# A nanobody against acyl carrier protein

One serine distinguishes an acyl carrier protein: it anchors the phosphopantetheine arm that holds growing acyl chains. Our target is such a protein from Alphaproteobacteria, and the binder is a 120-residue nanobody. Every structure and binding effect here is computed, not measured.

Target sequence: METVDQEVRSRISAALQEIVGRPVAVADETDIVNDLGLDSLAIMNFVMALEDEYDISMPLDRMAEVQTVGDLVRTIEELRGDSRK

Starting nanobody: DVQLVESGGGLVQAGGSLGLSCAASGTTSIALLMGWYRQAPGKQREMVATSLLGGPLQYADSAKGRFTISRDNAKNTVYLQMNSLKPEDTAVYYCNYLAETSSGRKKVYWGQGTQVTVSS

The two are predicted to dock like this:
């Protein structure tokens, strides 16, 4: 049974493969910029697709903290989660 | 709504120079990302140069050392200075602009393109 964390990771992996245009191995430690060779626009298109998928808005300071797929998963879960702070 | 107006394209002989500019209007936000892309006939659109606010400039290998991107945040304008032009630089050049919408989401806008033709 797939957890919420695994569901998000799965969708991120699929989106990255579509953008890169080739099969890629994606793990939590995968560096989105360095391991995948994406330019700034490709990364931003990827982020915009995730914003639409999860109905979230990703602040720039949170984007600056994201380096790996694991970071991105945690950030999406936090942005989808409780915002009562 | 955001509108992008490119200018500076034209016909130039190999070895020559052109300066492109692109002004964004209809937004109060400073662009996070502005850039230049190009598309030659029968090819996919490719990155030429991008400027990330607070971050590094990026250049395609084919542009390094010959092209310079710069931006004027006060005017929401991005520039591309192209030197030592080659016939393979012939393409329609597009600027783009990434801004936040009123909903806090991000959106990429594209210009209509300006033709650059480099004759040998």
């Amino acid at each position: 049974m797939e957890t919420v964390d695994q569901e998000v990771r799965s969708r991120i992996s699929a989106a990255l493969q579509e953008i890169v245009g080739r099969p890629v191995a994606v793990a939590d430690e995968t560096d989105i910029v360095n391991d995948l060779g994406l330019d700034s626009l490709a990364i931003m298109n990827f982020v915009m697709a995730l914003e639409d998928e999860y109905d979230i808005s990703m602040p720039l300071d949170r984007m600056a903290e994201v380096q790996t797929v694991g970071d991105l998963v945690r950030t999406i879960e936090e942005l989808r989660g409780d915002s009562r702070k | 709504d955001v509108q992008l107006v490119e200018s500076g394209g034209g016909l130039v002989q190999a070895g020559g120079s052109l300066g492109l500019s692109c002004a964004a209007s209809g937004t109060t936000s400073i662009a996070l990302l502005m850039g230049w892309y190009r598309q030659a006939p029968g090819k996919q659109r490719e990155m030429v140069a991008t400027s990330l606010l607070g971050g590094p400039l990026q250049y395609a290998d084919s542009a390094k050392g010959r092209f310079t991107i710069s931006r004027d945040n006060a005017k929401n304008t991005v520039y591309l200075q192209m030197n030592s032009l080659k016939p393979e630089d012939t393409a329609v050049y597009y600027c783009n602009y990434l801004a936040e919408t009123s909903s806090g989401r991000k959106k990429v806008y594209w210009g209509q393109g300006t033709q650059v033709t480099v004759s040998s």

Residues are numbered sequentially along each chain, so nanobody positions follow no antibody numbering scheme.

The serine is the target's Ser40. In the starting model, the binder's Leu33 rests on it and on Leu41, while Gln58 hydrogen-bonds to its backbone. The binder's Leu32, Leu98 and Val108 cover a nonpolar patch that includes the target's Met44, Met48 and Leu60. Arg105 and Lys106, in the CDR3 loop, reach the target's acidic Glu51, Asp52 and Asp55.

Each candidate carries script-chosen edits to the baseline, meaning the best nanobody so far.

## The Asp31 edge and the loops nearby

The binder bearing Leu33→Ile, Gly55→Arg and Lys106→Asn is predicted to engage the target more tightly than the starting design does. Ile33 moves from the target's Ser40 and Leu41 onto Ile43 and Met44. Where glycine had no steady contact, Arg55 forms a salt bridge with the target's Asp31, lies against Val33 and hydrogen-bonds to Gln67. Asn106 trades lysine's salt bridge to the target's Glu51 for a hydrogen bond, keeping the bonds involving the backbone at Glu51 and Met58. The pose also shifts, so no single edit earns the credit. All three enter the baseline.

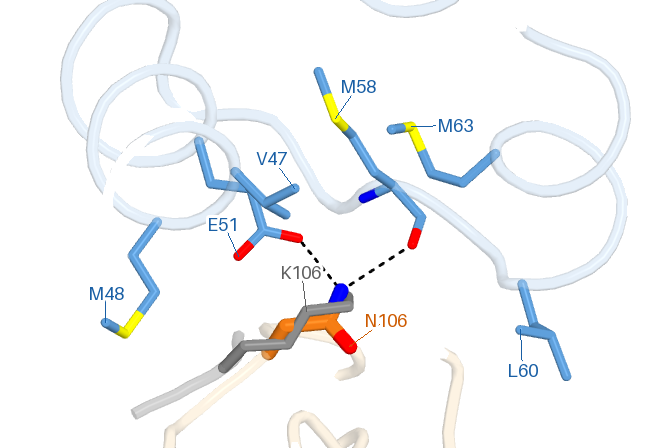
Lys106→Asn near Glu51 and Met58, with the old side chain gray, the new one orange and target residues blue. Here and below, any dashes link polar atoms that lie close in one sampled model; the discussion ignores those that don't recur across predictions.

Next come Arg55→Val and Tyr97→Phe, and predicted affinity worsens. Valine is too short and nonpolar to reproduce arginine's bonds to the target's Asp31 and Gln67, and it finds no steady partner. Position 97 only grazes the target's Met44 with either ring, so the loss at 55 is the likelier cause. The baseline stays.

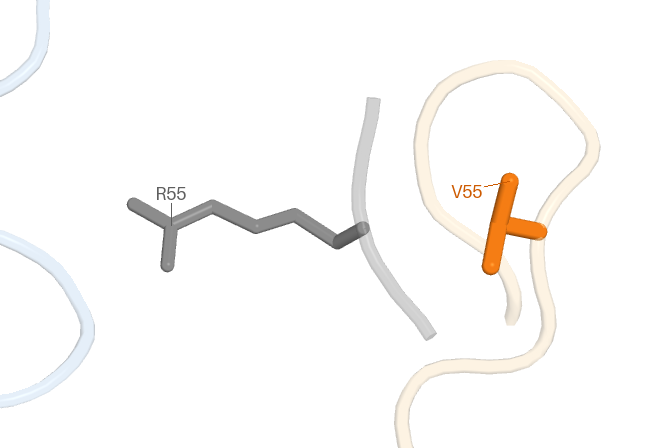
Arg55→Val, with the old binder laid onto the new pose and no target residue close enough to draw.

Relative to the baseline, Ile33→Trp, Thr50→Tyr and Arg55→Glu make a far poorer predicted binder. The model cannot place it reliably, leaving only the old contacts to reason from. Large rings replace Ile33, which sat on the target's Ile43 and Met44, and Thr50, which hydrogen-bonded to Ser40. Glutamate also brings negative charge to a position that faced the target's Asp31. Crowding or repulsion could be responsible, and none of the edits is kept.

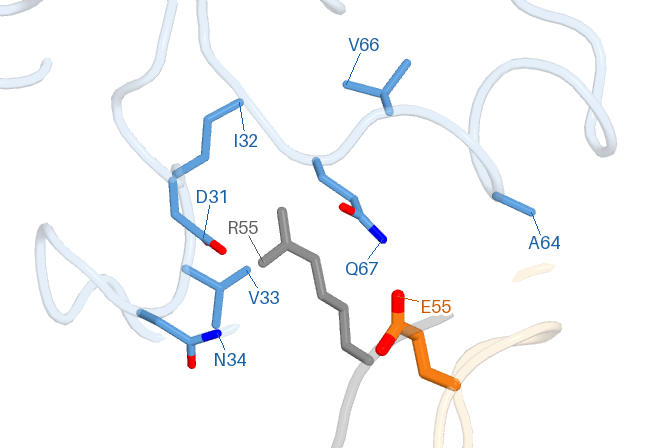
Arg55→Glu with the target's Asp31, Val33 and Gln67.

## The nonpolar patch from Ile43 to Ala64

Judged against the baseline, Gly54→Tyr, Leu98→Ile and Val108→Met greatly diminish predicted binding. No trustworthy pose emerges. Leu98 had lain on the target's Met44 and Val47, and Val108 on Met44 and Met48, while Gly54 skirted Ala64 and Gln67. The replacements are all bulkier or differently shaped, so a poor fit is plausible, but we cannot say where. The candidate is dropped.

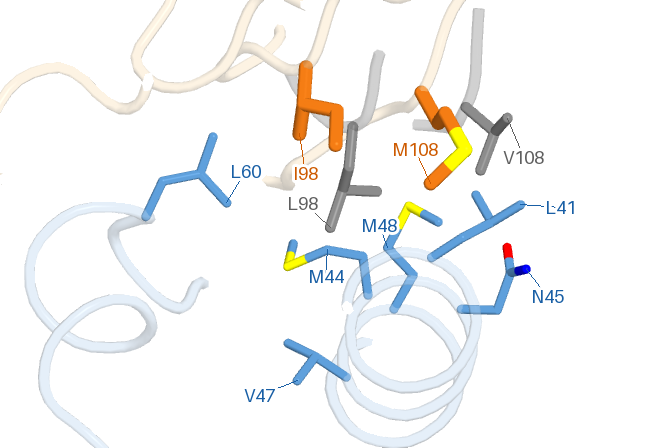
Val108→Met and Leu98→Ile near the target's Met44, Val47 and Met48.

With Ile30→Met and Ile33→Tyr, the nanobody is expected to hold the target far less tightly than the baseline does. Its placement is uncertain. Ile30 had only brushed the target's Leu60, whereas Ile33 was seated on Ile43 and Met44. A second large setback with an aromatic at 33 suggests limited room there, although neither candidate isolates that edit. Both isoleucines stay.

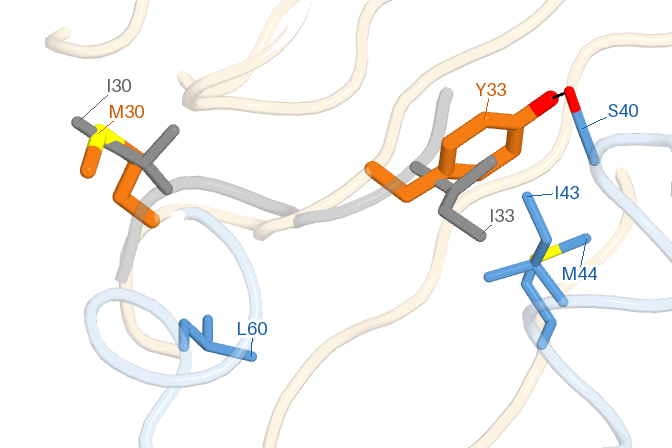
Ile33→Tyr and Ile30→Met near the target's Ile43, Met44 and Leu60.

For Leu52→Ser alone, predicted affinity falls. The leucine made only glancing contact with the target's Val33 and Ile43, yet without it the model settles on no convincing pose. Such light contacts do not explain the result well; perhaps leucine shelters nonpolar surface or supports the CDR2 loop. It is retained.

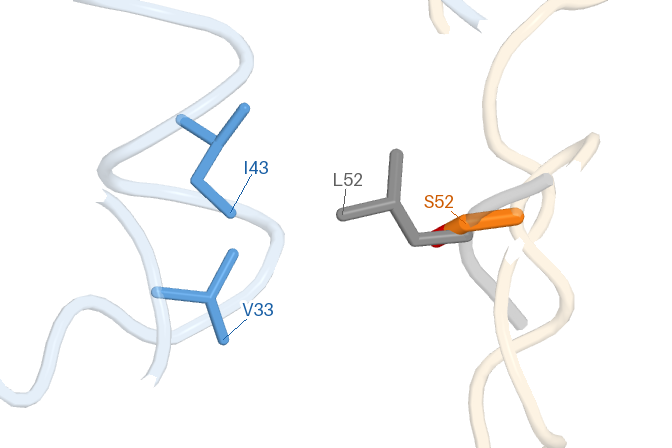
Leu52→Ser beside the target's Val33 and Ile43.

Compared with the baseline, Leu53→Val and Glu100→Pro make a better predicted binder. Leu53 had just skimmed the target's Leu60 and Ala64, but the shorter valine settles against both and against Met63. Proline gives up glutamate's hydrogen bond to the target's Leu60 backbone, and the binder's Leu98 gains contact with Met48. Closer packing may outweigh the lost bond, or proline may stiffen CDR3. Both edits are carried forward.

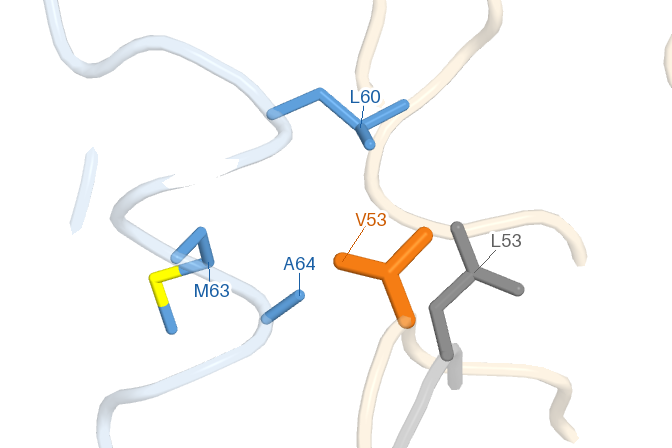
Leu53→Val with the target's Leu60, Met63 and Ala64.

## The polar margins at Glu51 and Ser40

Against this new baseline, Asn106→Ser confers diminished binding in the prediction. Serine still hydrogen-bonds to the target's Glu51, but it loses asparagine's packing on that residue and the bond to the Met58 backbone. A new backbone bond between the binder's Gly104 and the target's Ser57 apparently does not compensate. Serine seems too short to link both partners, and Asn106 stays.

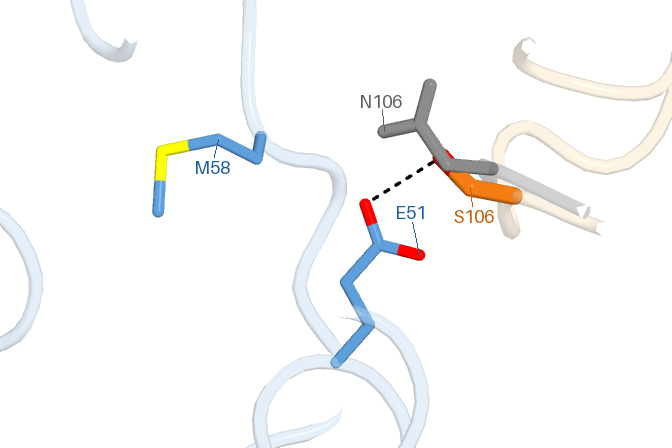
Asn106→Ser with the target's Glu51 and Met58.

The candidate bearing Leu98→Trp and Arg105→Asn is predicted to engage the target far less tightly than the baseline does. The model offers no dependable arrangement for it. Tryptophan may be too large for leucine's place on the target's Met44, Val47 and Met48. Asparagine cannot make arginine's salt bridges to the target's Asp52 and Asp55. Either could matter, and neither edit is adopted.

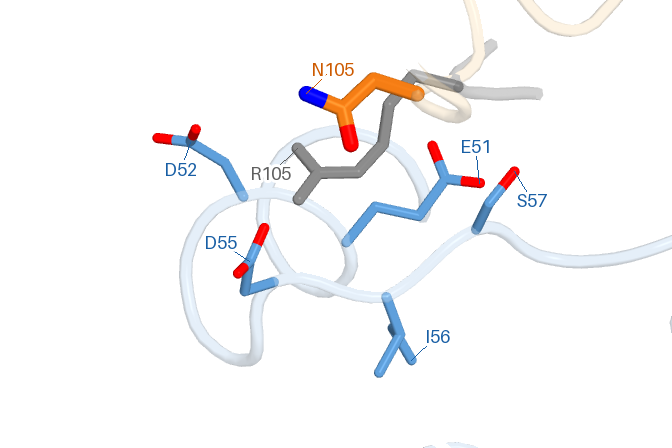
Arg105→Asn near the target's Glu51, Asp52 and Asp55.

The next edits are Thr50→Tyr, Arg55→Glu and Gln58→Ser, and predicted affinity is roughly maintained. Tyr50 exchanges a hydrogen bond to the target's Ser40 for packing on Ser40 and Ile43. Glu55 keeps contact with the target's Val33 but loses Gln67 and sits near the like-charged Asp31. Position 58 remains marginal. The new packing may offset the lost polar bonds.

Two of these edits accompanied Ile33→Trp earlier, which casts more suspicion on that tryptophan, although the backgrounds differ. The baseline is unchanged.

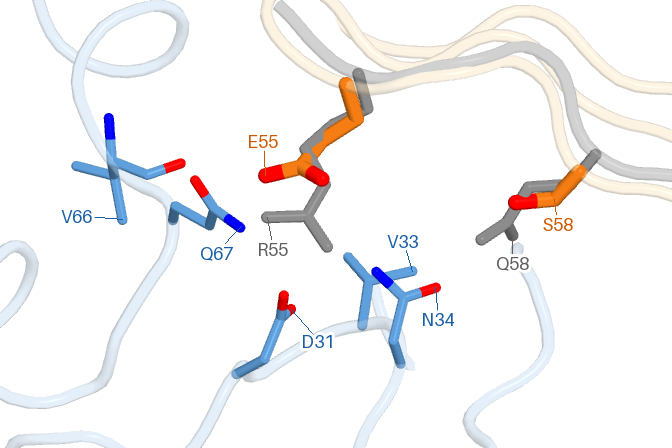
Arg55→Glu and Gln58→Ser near the target's Asp31, Val33 and Gln67.

Relative to the baseline, Thr50→Ser, Leu98→Ile and Gly104→Asp yield a much poorer predicted binder. No pose is well supported. Serine removes a methyl group beside the target's Ser40, and aspartate adds negative charge where glycine passed close to Glu51. Ile98, replacing a leucine on the methionine patch, has now appeared in two large setbacks, though never alone. The candidate is set aside.

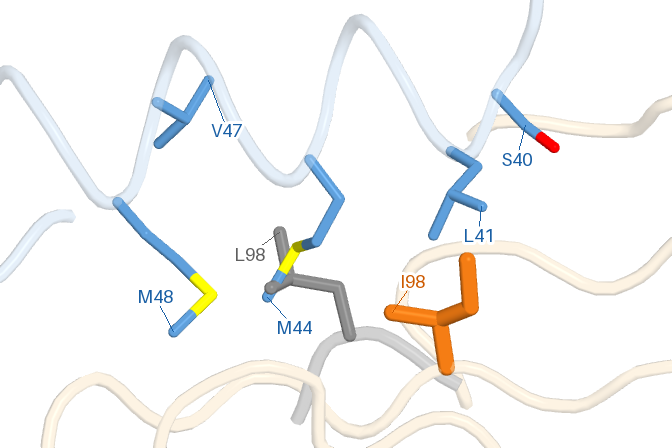
Leu98→Ile near the target's Met44, Val47 and Met48.

## From Leu60 to the acidic stretch

Judged against the baseline, Leu32→Val weakens predicted binding. Both side chains rest on the target's Leu60 and Met63, so the contact partners alone do not account for the difference. The shorter valine may fill the space less completely. Leu32 remains.

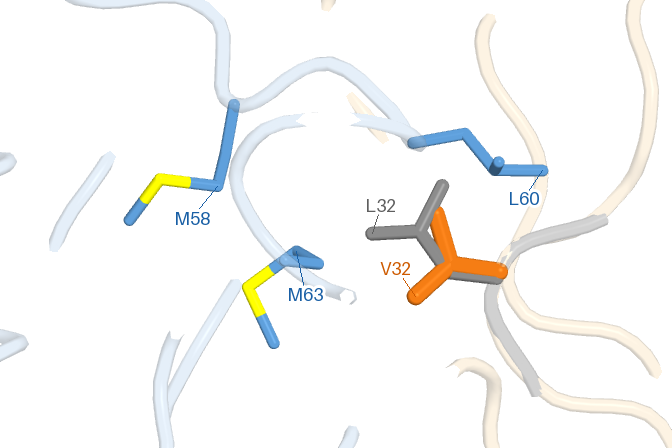
Leu32→Val against the target's Leu60 and Met63.

A nanobody with Tyr97→Met and Lys107→Arg is expected to bind about as tightly as the baseline. Position 97 still just grazes the target's Met44. Lys107 brushed the target's Met48, and arginine also approaches Glu51 and Asp52 without forming a salt bridge. Both positions appear peripheral, and the edits are not taken up.

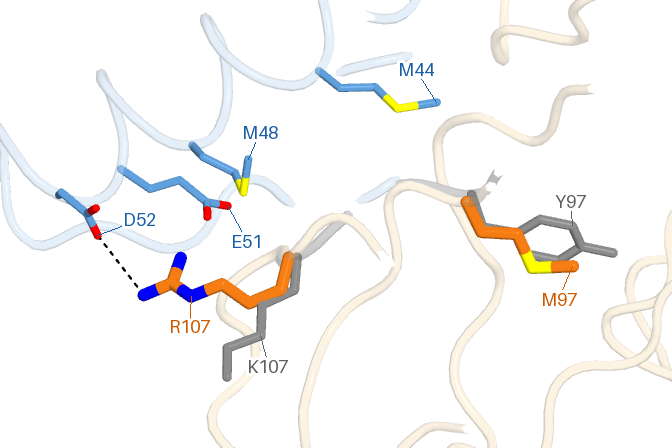
Lys107→Arg and Tyr97→Met near the target's Met44, Met48, Glu51 and Asp52.

With Gly104→Ala and Arg105→Ser, predicted affinity drops sharply. The model cannot position this binder with confidence. Serine lacks the charge and reach that let arginine span the target's Glu51 to Ser57. Alanine, for its part, may restrict a loop conformation that glycine allows. The two effects cannot be separated, and the baseline stands.

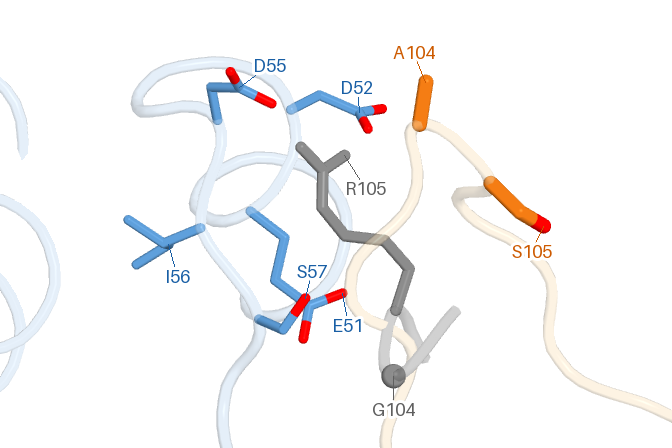
Arg105→Ser and Gly104→Ala, laid onto the earlier design's pose, near the target's Asp52, Asp55 and Ser57.

Compared with the baseline, Gln58→Asn, Leu98→Phe and Val108→Ala make a roughly equivalent predicted binder. Phe98 covers the target's Met44, Val47 and Met48, as leucine did. Ala108 largely withdraws from those methionines, Asn58 loses an already faint contact, and the binder's Tyr37 loses its hydrogen bonds to Ser40 and Leu41. Shrinking 108 may make room for the ring at 98. Nothing is carried forward.

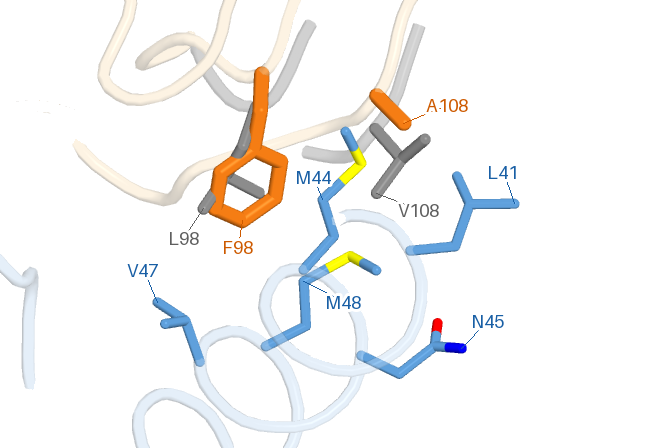
Leu98→Phe and Val108→Ala near the target's Met44, Val47 and Met48.

## Around Met44

Against the baseline, Leu52→Trp and Asn96→Asp confer diminished predicted binding. Leu52 by now rests on the target's Met63, and tryptophan adds Val33 and Ile43, but the binder's neighbouring Val53 loses its own contact with Met63. Asp96 lies on the target's Met44 as asparagine did, placing a charge against nonpolar surface. Either cost could outweigh the broader contact, and the edits are discarded.

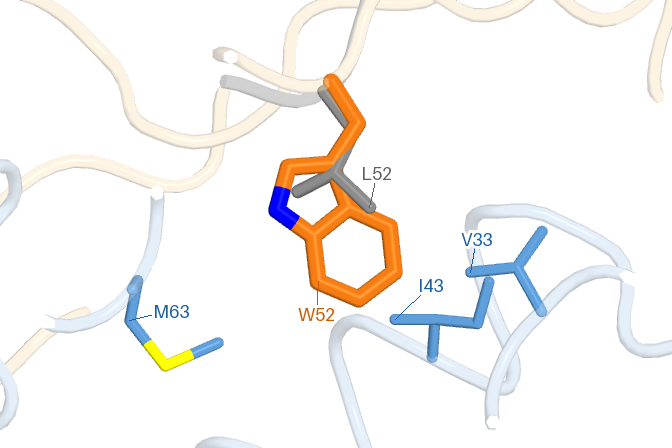
Leu52→Trp with the target's Val33, Ile43 and Met63.

The binder bearing Tyr97→Thr and Arg105→Val is predicted to engage the target about as tightly as the baseline does. Position 97 stays marginal. Val105 retains only packing on the target's Glu51, losing the salt bridges to Asp52 and Asp55. Other contacts rearrange, with the binder's Leu98 and Asn106 reaching the target's Leu60 as Ile30 leaves it. Those salt bridges therefore look dispensable here, and their loss alone is unlikely to explain the setbacks with asparagine and serine. The baseline keeps Tyr97 and Arg105.

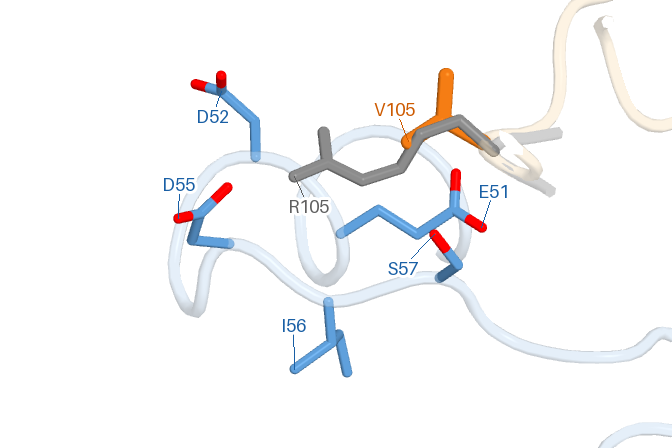
Arg105→Val near the target's Glu51, Asp52 and Asp55.

For Leu98→Val alone, predicted affinity improves. Valine keeps the target's Met44 but releases Val47 and Met48. Meanwhile the binder's Leu32 gains Met44, and Ile33 and Leu52 gain Ser40, though Ile33 leaves Ile43 and Tyr37 loses its hydrogen bonds. A compact side chain may let the surrounding loops seat better. Valine branches near the backbone just as isoleucine does, so branching alone cannot explain the Ile98 results. Val98 joins the baseline.

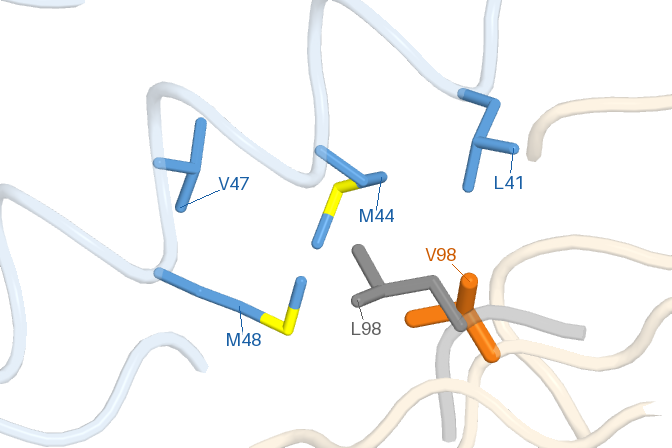
Leu98→Val near the target's Met44, Val47 and Met48.

Relative to that baseline, Val98→Thr makes a poorer predicted binder. Threonine has nearly the same shape and still lies on the target's Met44, and the binder's Asn106 even gains packing on Glu51. The likely cost is a hydroxyl replacing a methyl against nonpolar surface, where it gives up water without gaining a bond to the target. Val98 stays.

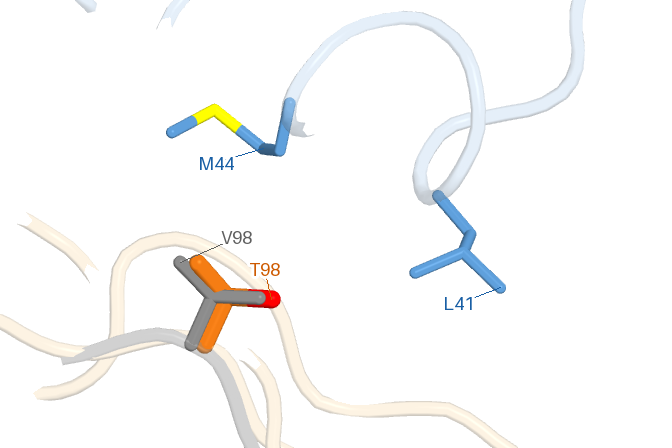
Val98→Thr beside the target's Leu41 and Met44.

## The whole interface

The best design carries Leu33→Ile, Leu53→Val, Gly55→Arg, Leu98→Val, Glu100→Pro and Lys106→Asn. It is predicted to bind far better than the starting nanobody, with moderate confidence in the modelled interface.

Final nanobody: DVQLVESGGGLVQAGGSLGLSCAASGTTSIALIMGWYRQAPGKQREMVATSLVGRPLQYADSAKGRFTISRDNAKNTVYLQMNSLKPEDTAVYYCNYVAPTSSGRNKVYWGQGTQVTVSS

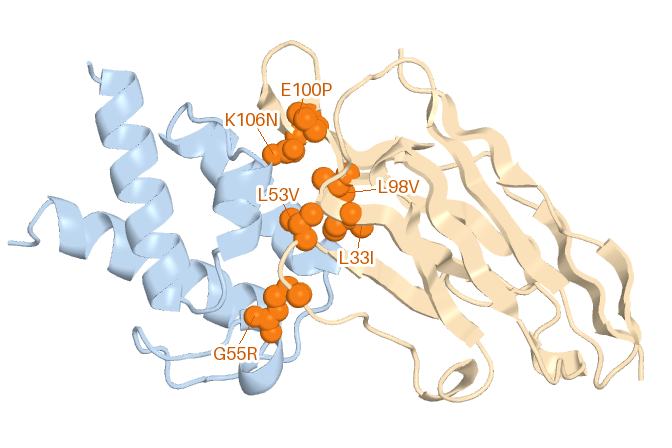
The final complex, with the target pale blue, the binder pale orange and side chains that differ from the start shown as orange spheres.

The predictions favor moderately sized aliphatic side chains over the target's Met44, Leu60 and Met63. The binder supplies these through Leu32, Ile33, Leu52, Val53 and Val98, while its Tyr37, Val108 and Trp110 cover Leu41. Fit appears to matter more than bulk, since valine is preferred to leucine at 98 and leucine to valine at 32.

At the margins, the models favor an asparagine at 106 that links the target's Glu51 to the Met58 backbone. The binder's Arg55 pairs with Asp31 and Gln67, and its Arg105 with Asp52 and Asp55, although each can be replaced without clear predicted loss in some combination. Position 97 seems tolerant.

The clearest edits to avoid are Leu32→Val, Leu52→Ser, Val98→Thr and Asn106→Ser, each of which lowers predicted binding on its own. Aromatics at 33, isoleucine or tryptophan at 98, replacements for Gly104 and small polar residues at 105 are also suspect, though that evidence comes only from combined edits.